# Antibody variants against ribosome-associated translation inhibitor RaiA

The surface this antibody covers on RaiA, from Porphyromonas, is mostly helical: a hydrophobic patch with lysines on one side and acidic residues on the other. The binder is an Fv, a pair of heavy and light variable domains. Every structure and binding effect here is a computed prediction, not an experimental measurement.

Target sequence: MKTRVQAVNFEISQQLIDFVEKRVGKLERFYADIINADVALTVDKKEQAMNKRARITLAIKGPDLFSEKLADTFEEAVVEACEALEKQLEKHKERK

Starting design: VH: EVQLVESGGGLVKPGGSLRLSCAASGFTFSNYIMHWVRQTPEKRLEWVATIKPDGSETYFPDSVKGRFTISRDNAKNSLYLQMNSLRAEDTAVYYCARGAPGVGGSPSTEIGVWGQGTTVTVSS VL: DIVMTQTPLSLSVTPGQPASISCKSSQRRVRSKGVTVLNWYLQKPGQSPQLLIYYDDNRASGVPDRFSGSGSGTDFTLKISRVEAEDVGVYYCMQRVKHTYTFGGGTKVEIK

The predicted pose of the binder on its target:
Amino acid sequence: MKTRVQAVNFEISQQLIDFVEKRVGKLERFYADIINADVALTVDKKEQAMNKRARITLAIKGPDLFSEKLADTFEEAVVEACEALEKQLEKHKERK
Amino acid sequence: EVQLVESGGGLVKPGGSLRLSCAASGFTFSNYIMHWVRQTPEKRLEWVATIKPDGSETYFPDSVKGRFTISRDNAKNSLYLQMNSLRAEDTAVYYCARGAPGVGGSPSTEIGVWGQGTTVTVSS
Amino acid sequence: DIVMTQTPLSLSVTPGQPASISCKSSQRRVRSKGVTVLNWYLQKPGQSPQLLIYYDDNRASGVPDRFSGSGSGTDFTLKISRVEAEDVGVYYCMQRVKHTYTFGGGTKVEIK
């Protein structure tokens, strides 16, 4: 599965890219036919708690699946978004 | 080089108080979540306290809540643990810890870099 | 409250052989409390604990690739593909749920 990682408003490290690709790649355990994943990471400008945003879109046969989460760190936001997508993938699999 | 140096440990009677300090260097202290973790004589590790980078939120397990206070002085690169109403079961080596090295340049919430520890003994 | 159970309590390994340490979280409460993260630490003799693995299976900087983490849900495993003399010490798992951190009881690894 191809995963594309975009840092919208900050410079992203290779370590964070690798983390995201690895974590998102685990979604194939729930549905093997994911075409690709697009991940957008954003720092919200308000200097507040939970200002790290992850938006993940999965391309599958049929409508795309999407999740967006806000957390104190990108790692947590990505994990939360992936857990939400796992539930969506299970529901999609059952419809077939 | 990241360094965390704890101090202020010692012998104290039950019911007493003690204040631990941690001097931080080698990183931008104000960017990191900081923790206290203790190791009992039986070698069990127990999380004790967490404080957000700006000091706005603090977190404690029930075992120390109401007795312990965590604070930080970002201008002095220092972390503190105020321990009141000490009990024999609080006897431990107390470690200062920094959030794990940042993945993607952001501080992590995970307990990462540990200091050398300072020993607290609560005994009659 | 969350209890982390590690097995075995101790492990004696011939150098060059693999080792495996299990960490189990006590339950369903973990899943209902939000994001769950599992980390592994090594405390070598006379030293402070050091982070080996975080976010279940990500090696910390400088950790050799013979260390790997796996698992999900409540069951997690640390594997050492080929144990070396420098790997001796006590291994701890730690589960984080939001801002609550719970350590396992530790597994002592020794060389035969």

Binder residues are marked heavy or light, and all others belong to the target. Numbering runs sequentially along each chain and follows no antibody scheme.

At the start, heavy Val103 in CDR-H3 and light Tyr55 and light Asn58 in CDR-L2 gather around the target's Phe19, while light Val35 lies against Glu76, Val79 and Glu80. Salt bridges join light Asp57 to Lys22 and Lys26, light Arg96 to Glu76, and heavy Lys52 to Asp72. Each trial makes its swaps in the best design so far, the incumbent, and is compared with it.

1. Heavy Gly105→Ala leaves computed binding about level. This CDR-H3 glycine has no lasting contact, whereas alanine rests against Phe10, Ile12 and Ser13 and makes a backbone hydrogen bond to Ser13. The pose shifts and neighbouring loop residues gain contacts, but heavy Val103 leaves Gln15 and Phe19. Gains and losses seem to cancel, and the starting design remains the incumbent.

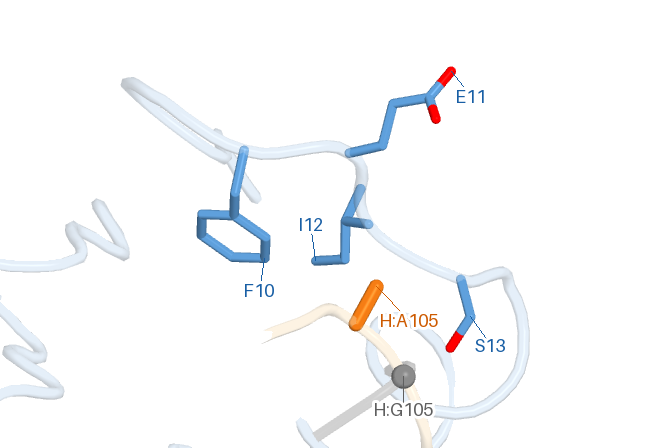
Heavy Gly105→Ala beside Phe10, Glu11, Ile12 and Ser13, with the old side chain gray, the new one orange and target residues blue. These views use one predicted model apiece and draw its polar contacts as dashes; the discussion ignores those that don't recur across predictions.

2. Light Tyr55→Val + light Asn58→Val is predicted to weaken binding. The tyrosine spans Phe19, Glu75 and Val79, and the asparagine also meets Phe19. With the valines, the antibody cannot be placed reliably. Valine probably lacks the reach of an aromatic ring, though we cannot divide the loss between the swaps. Neither is kept.

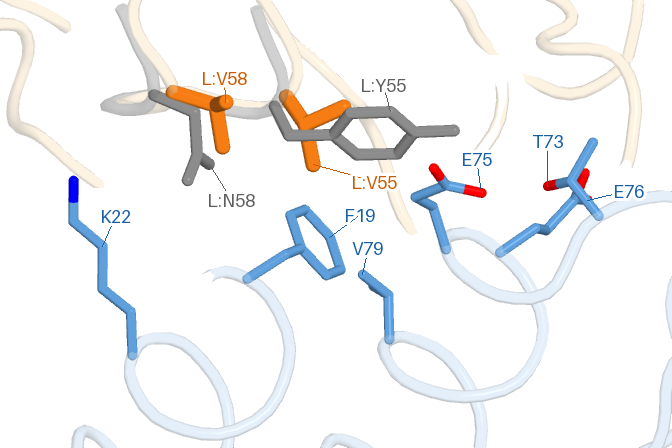
Light Tyr55→Val + light Asn58→Val, laid onto the earlier design's pose, near Phe19, Lys22, Glu75 and Val79.

3. With light Asn58→Leu alone, computed binding goes down. Asparagine lies against Phe19, and leucine might seem a natural partner for that ring, yet the variant has no dependable pose. The site may need the amide's shape or polarity, and asparagine stays.

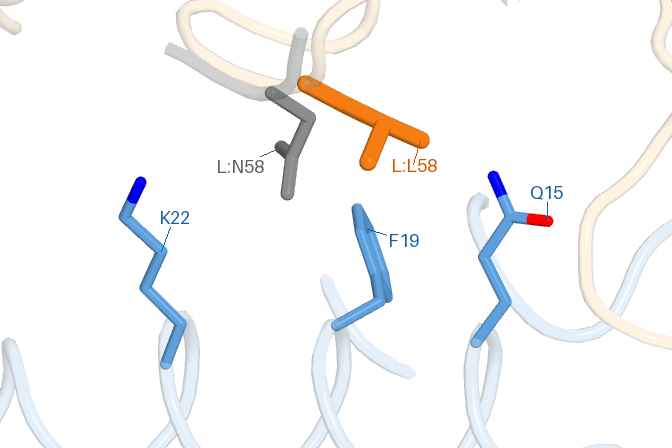
Light Asn58→Leu with Gln15, Phe19 and Lys22.

4. Heavy Val103→Leu is predicted to strengthen binding. Valine touches Gln15, Phe19 and Glu75. Leucine keeps these, reaches Leu16, and adds backbone hydrogen bonds to Ser13 and Glu75. Its extra carbon plausibly fills the hydrophobic patch better while letting the loop backbone settle against the target. This variant becomes the incumbent.

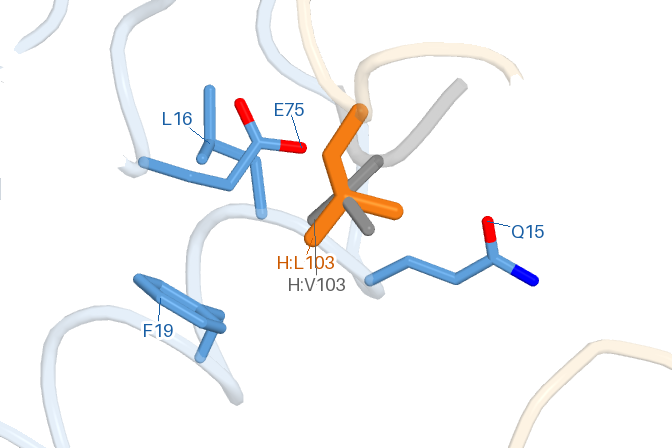
Heavy Val103→Leu among Gln15, Leu16, Phe19 and Glu75.

5. Light Tyr55→Asn sends computed binding sharply down. The ring that covers Phe19, Glu75 and Val79 gives way to a small polar group, and no trustworthy pose emerges. Since this swap comes alone, it suggests that the broad aromatic surface matters in itself. We keep tyrosine.

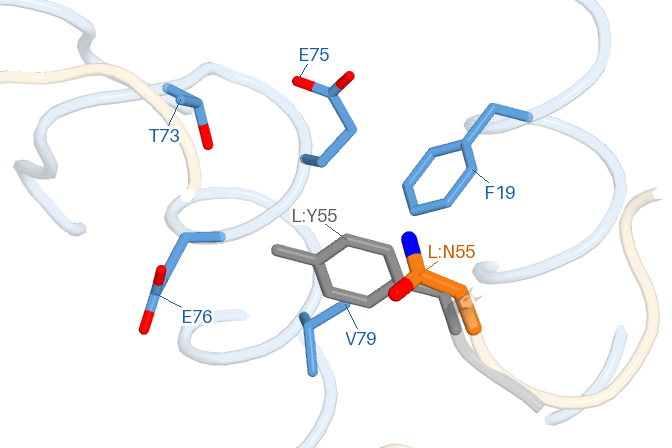
Light Tyr55→Asn, laid onto the earlier design's pose, near Phe19, Glu75 and Val79.

6. For light Val35→Asn, computed binding goes down. In the incumbent, this CDR-L1 valine leans on Glu80. Asparagine only grazes Glu76 and Glu80, and the antibody takes a different pose. Glutamate has a hydrocarbon stem beneath its charge, which may explain why a nonpolar neighbour suits it. Valine stays.

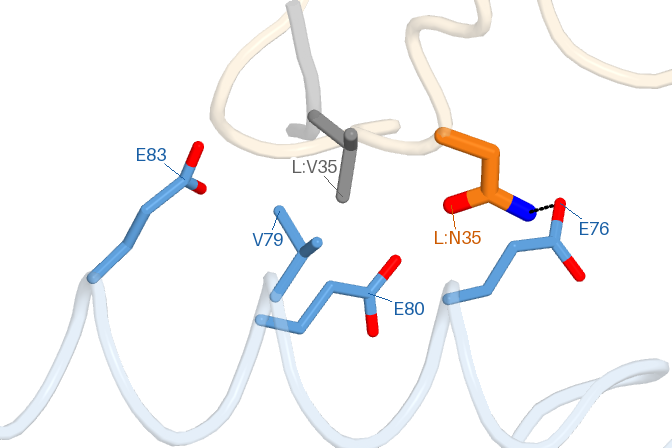
Light Val35→Asn with Glu76, Val79, Glu80 and Glu83.

7. Light Val35→Ile + light Tyr55→Ser is predicted to weaken binding greatly. The swaps alter the partner of Glu80 and remove the ring over Phe19, Glu75 and Val79, leaving the pose uncertain. Trial 5 makes the missing tyrosine the likelier cause, but isoleucine's own effect is unknown. Both swaps are dropped.

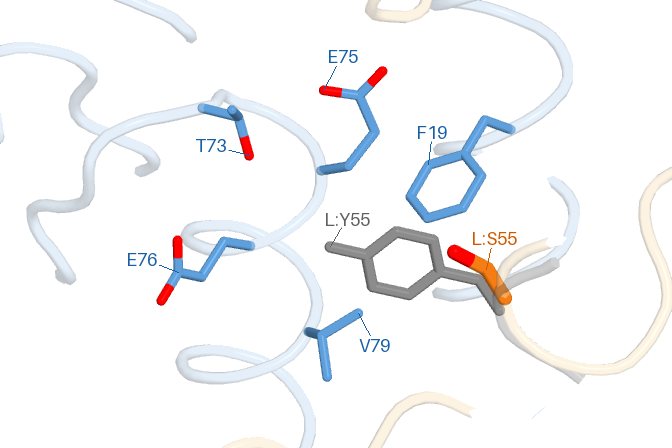
Light Tyr55→Ser near Phe19, Glu75, Glu76 and Val79.

8. With heavy Thr109→Arg, computed binding goes down steeply. This CDR-H3 threonine only brushes Glu76. Arginine could in principle pair with that acid, but the variant finds no reliable pose. The slight original contact does not explain so large a loss, and the incumbent stands.

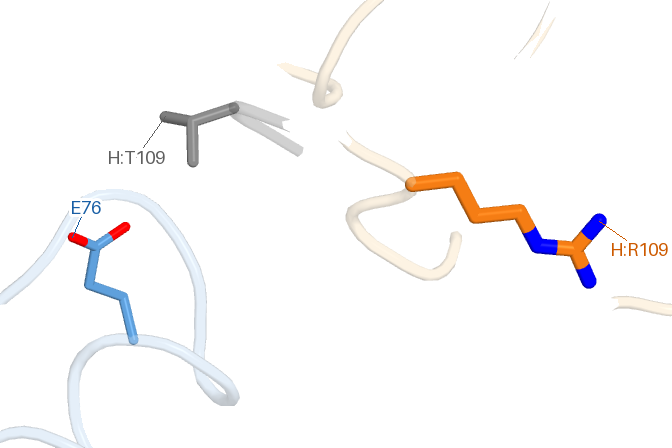
Heavy Thr109→Arg, laid onto the earlier design's pose, beside Glu76.

9. Light Asp57→Ser is predicted to weaken binding severely. The CDR-L2 aspartate forms salt bridges with Lys22 and Lys26, and also holds Lys22 through packing and a backbone hydrogen bond. With serine, the complex cannot be modelled with confidence. Losing the negative charge opposite these lysines is the likely reason, and aspartate remains.

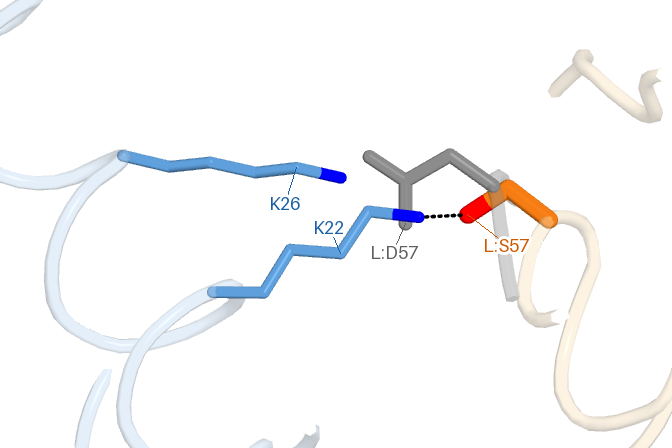
Light Asp57→Ser with Lys22 and Lys26.

10. Light Arg96→His takes computed binding far down. Arginine reaches from CDR-L3 to form a salt bridge with Glu76, while the histidine variant has no secure placement. Histidine is shorter and mostly uncharged at neutral pH, so it probably cannot sustain that pairing. The swap is set aside.

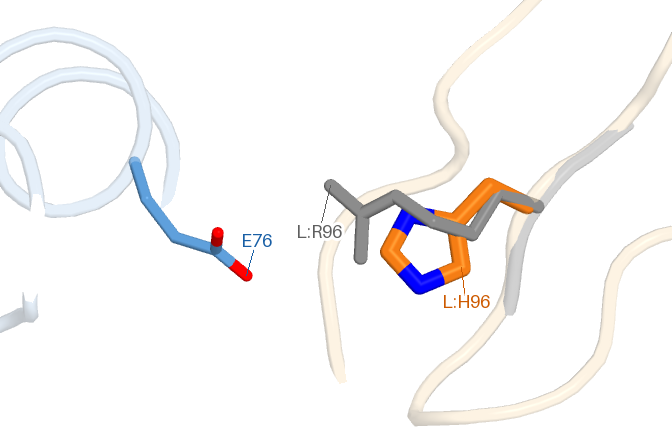
Light Arg96→His, laid onto the earlier design's pose, beside Glu76.

11. With heavy Thr109→Trp, computed binding goes up by a large margin. Threonine skims Glu76, tryptophan merely skims Asp72 and Glu76, and the salt bridge from heavy Lys52 to Asp72 disappears. These contacts do not account for the gain. The flat ring may brace CDR-H3 in a way that flexible, charged arginine cannot, but that is conjecture. Tryptophan joins heavy Leu103 in the new incumbent.

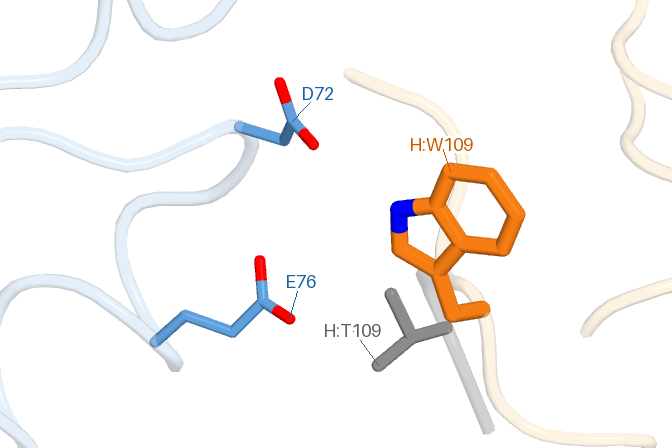
Heavy Thr109→Trp near Asp72 and Glu76.

12. Heavy Leu103→His + heavy Ser106→Gln is predicted to weaken binding. Histidine hydrogen bonds to Ser13 and Glu75 and still meets Gln15 and Leu16, but lacks leucine's packing against Phe19 and Glu75. Glutamine trades serine's hydrogen bond to the Asp72 backbone for contact with the target's Lys52. Elsewhere, light Tyr54 gains a hydrogen bond to Gln15, and light Asp57 loses its salt bridge to Lys22. Either swap could be responsible, and neither is carried forward.

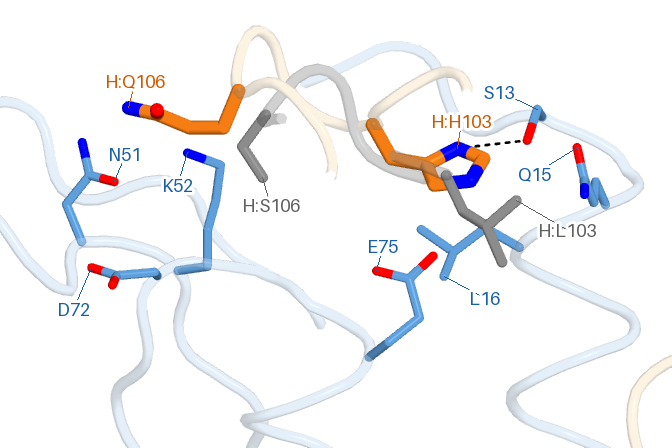
Heavy Leu103→His + heavy Ser106→Gln with the target's Ser13, Gln15, Leu16, Lys52, Asp72 and Glu75.

13. After light Asn58→Thr, computed binding goes down markedly. Threonine hardly reaches Phe19, where asparagine sits closely. Heavy Leu103 also loses Gln15 and light Tyr55 loses Val79, despite new contacts for heavy Ser106 and a salt bridge from light Asp56 to Arg23. Branching next to the backbone may unsettle CDR-L2. The incumbent holds.

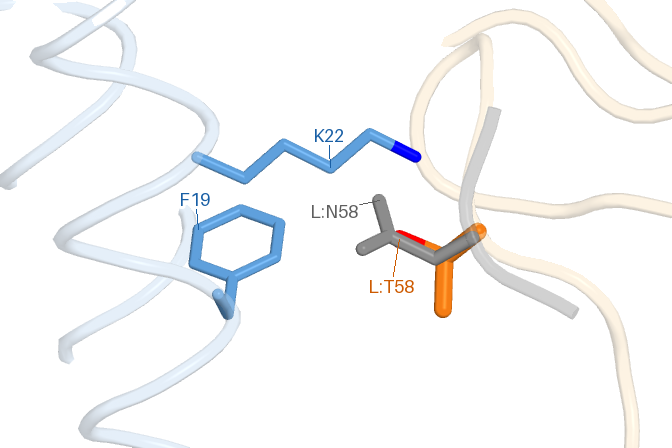
Light Asn58→Thr with Phe19 and Lys22.

14. Light Asn58→Met is predicted to weaken binding. Methionine preserves the contact with Phe19, and heavy Ser106 gains partners. However, heavy Leu103 again loses Gln15, light Tyr55 loses Val79, and the salt bridge from light Asp57 to Lys22 breaks. Taken with leucine and threonine, this suggests that asparagine helps seat its neighbours as well as touching Phe19. It stays.

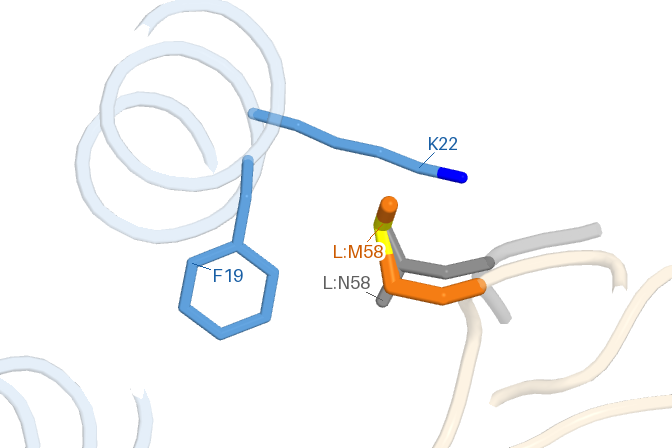
Light Asn58→Met with Phe19 and Lys22.

15. Heavy Trp109→Asn brings computed binding a long way down. Tryptophan's faint contacts with Asp72 and Glu76 vanish, asparagine makes no steady replacement, and the pose shifts. Heavy Lys52 regains its salt bridge to Asp72, evidently without making up the loss. The result fits a structural role for the ring, which we retain.

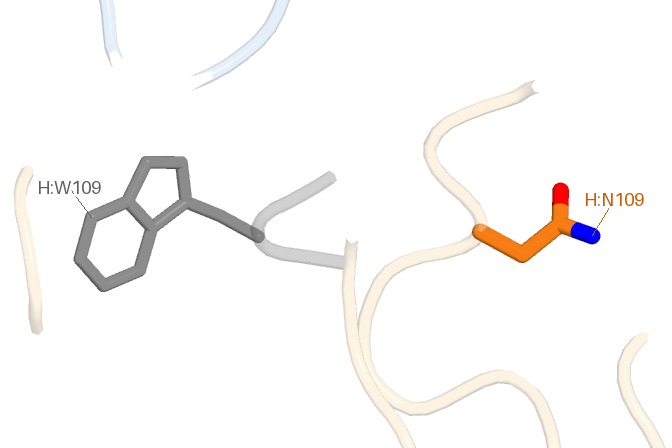
Heavy Trp109→Asn, with the old binder laid onto the new pose and no target residue close enough to draw.

16. With heavy Pro107→Tyr, computed binding goes down. Tyrosine rests on Thr73, which proline only grazes, while heavy Trp109 settles against Glu76 and heavy Lys52 pairs with Asp72. But the pose shifts: light Val35 loses Glu80, light Tyr55 loses Val79, and light Asp57 loses its backbone hydrogen bond to Lys22. The heavy chain appears to gain at the light chain's expense, and proline remains.

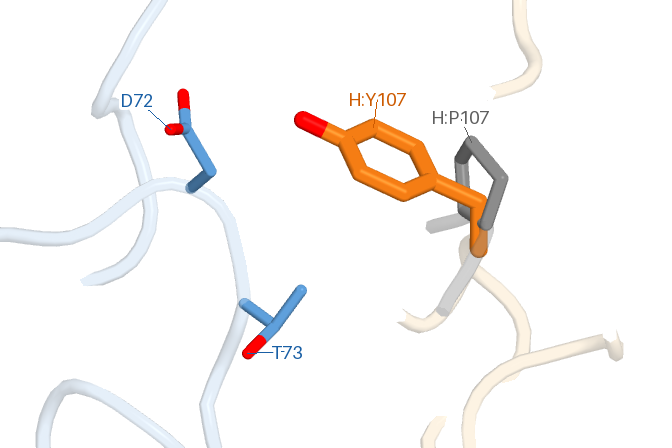
Heavy Pro107→Tyr beside Asp72 and Thr73.

17. Heavy Gly112→Asp + light Thr36→Ile is predicted to strengthen binding. These positions lie in CDR-H3 and CDR-L1 respectively, and neither has a steady target contact before or after. Elsewhere, heavy Trp109 gains a hydrogen bond to Asp72, and the framework residue light Tyr54 comes against Phe19. The swaps may act indirectly by adjusting the loops, though neither can be credited alone. Both enter the incumbent.

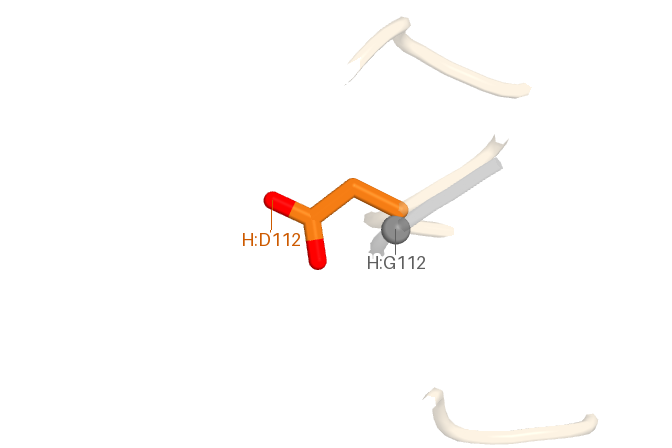
Heavy Gly112→Asp, with no target residue close enough to draw.

The best design overall carries heavy Val103→Leu + heavy Thr109→Trp + heavy Gly112→Asp + light Thr36→Ile. Its computed binding is far above that of the start, and its interface is predicted with confidence.

Final design: VH: EVQLVESGGGLVKPGGSLRLSCAASGFTFSNYIMHWVRQTPEKRLEWVATIKPDGSETYFPDSVKGRFTISRDNAKNSLYLQMNSLRAEDTAVYYCARGAPGLGGSPSWEIDVWGQGTTVTVSS VL: DIVMTQTPLSLSVTPGQPASISCKSSQRRVRSKGVIVLNWYLQKPGQSPQLLIYYDDNRASGVPDRFSGSGSGTDFTLKISRVEAEDVGVYYCMQRVKHTYTFGGGTKVEIK

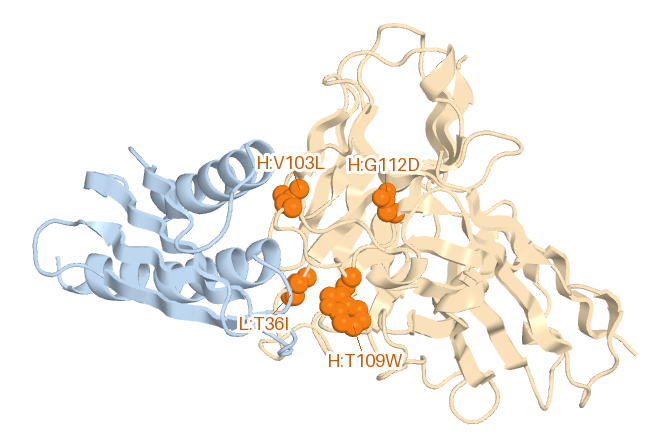
The whole final complex, with the target pale blue, the binder pale orange and side chains that differ from the start as orange spheres.

So what does this surface want from a binder? At its centre, the predictions favor close cover of Phe19 and its neighbours: a leucine at heavy 103 that reaches Leu16, a broad tyrosine ring at light 55 that extends to Val79, and a compact asparagine at light 58, with light Tyr54 alongside. At light 35, they prefer nonpolar valine to asparagine.

Around that centre, they favor matched charges, with light Asp57 facing Lys22 and Lys26 and light Arg96 facing Glu76. At Asp72, the favored design uses hydrogen bonds from heavy Ser106 and heavy Trp109, and the salt bridge from heavy Lys52 appears dispensable. Tryptophan is much the best residue tried at heavy 109, and the pairing of heavy Asp112 with light Ile36 seems to help from outside the contact surface.

The predictions argue against shrinking light Tyr55, neutralizing light Asp57 or light Arg96, making light Asn58 hydrophobic or beta-branched, and putting arginine or asparagine at heavy 109. Above all, they favor new CDR-H3 contacts when the packing around Phe19 and the light chain's hold on the helices stay intact.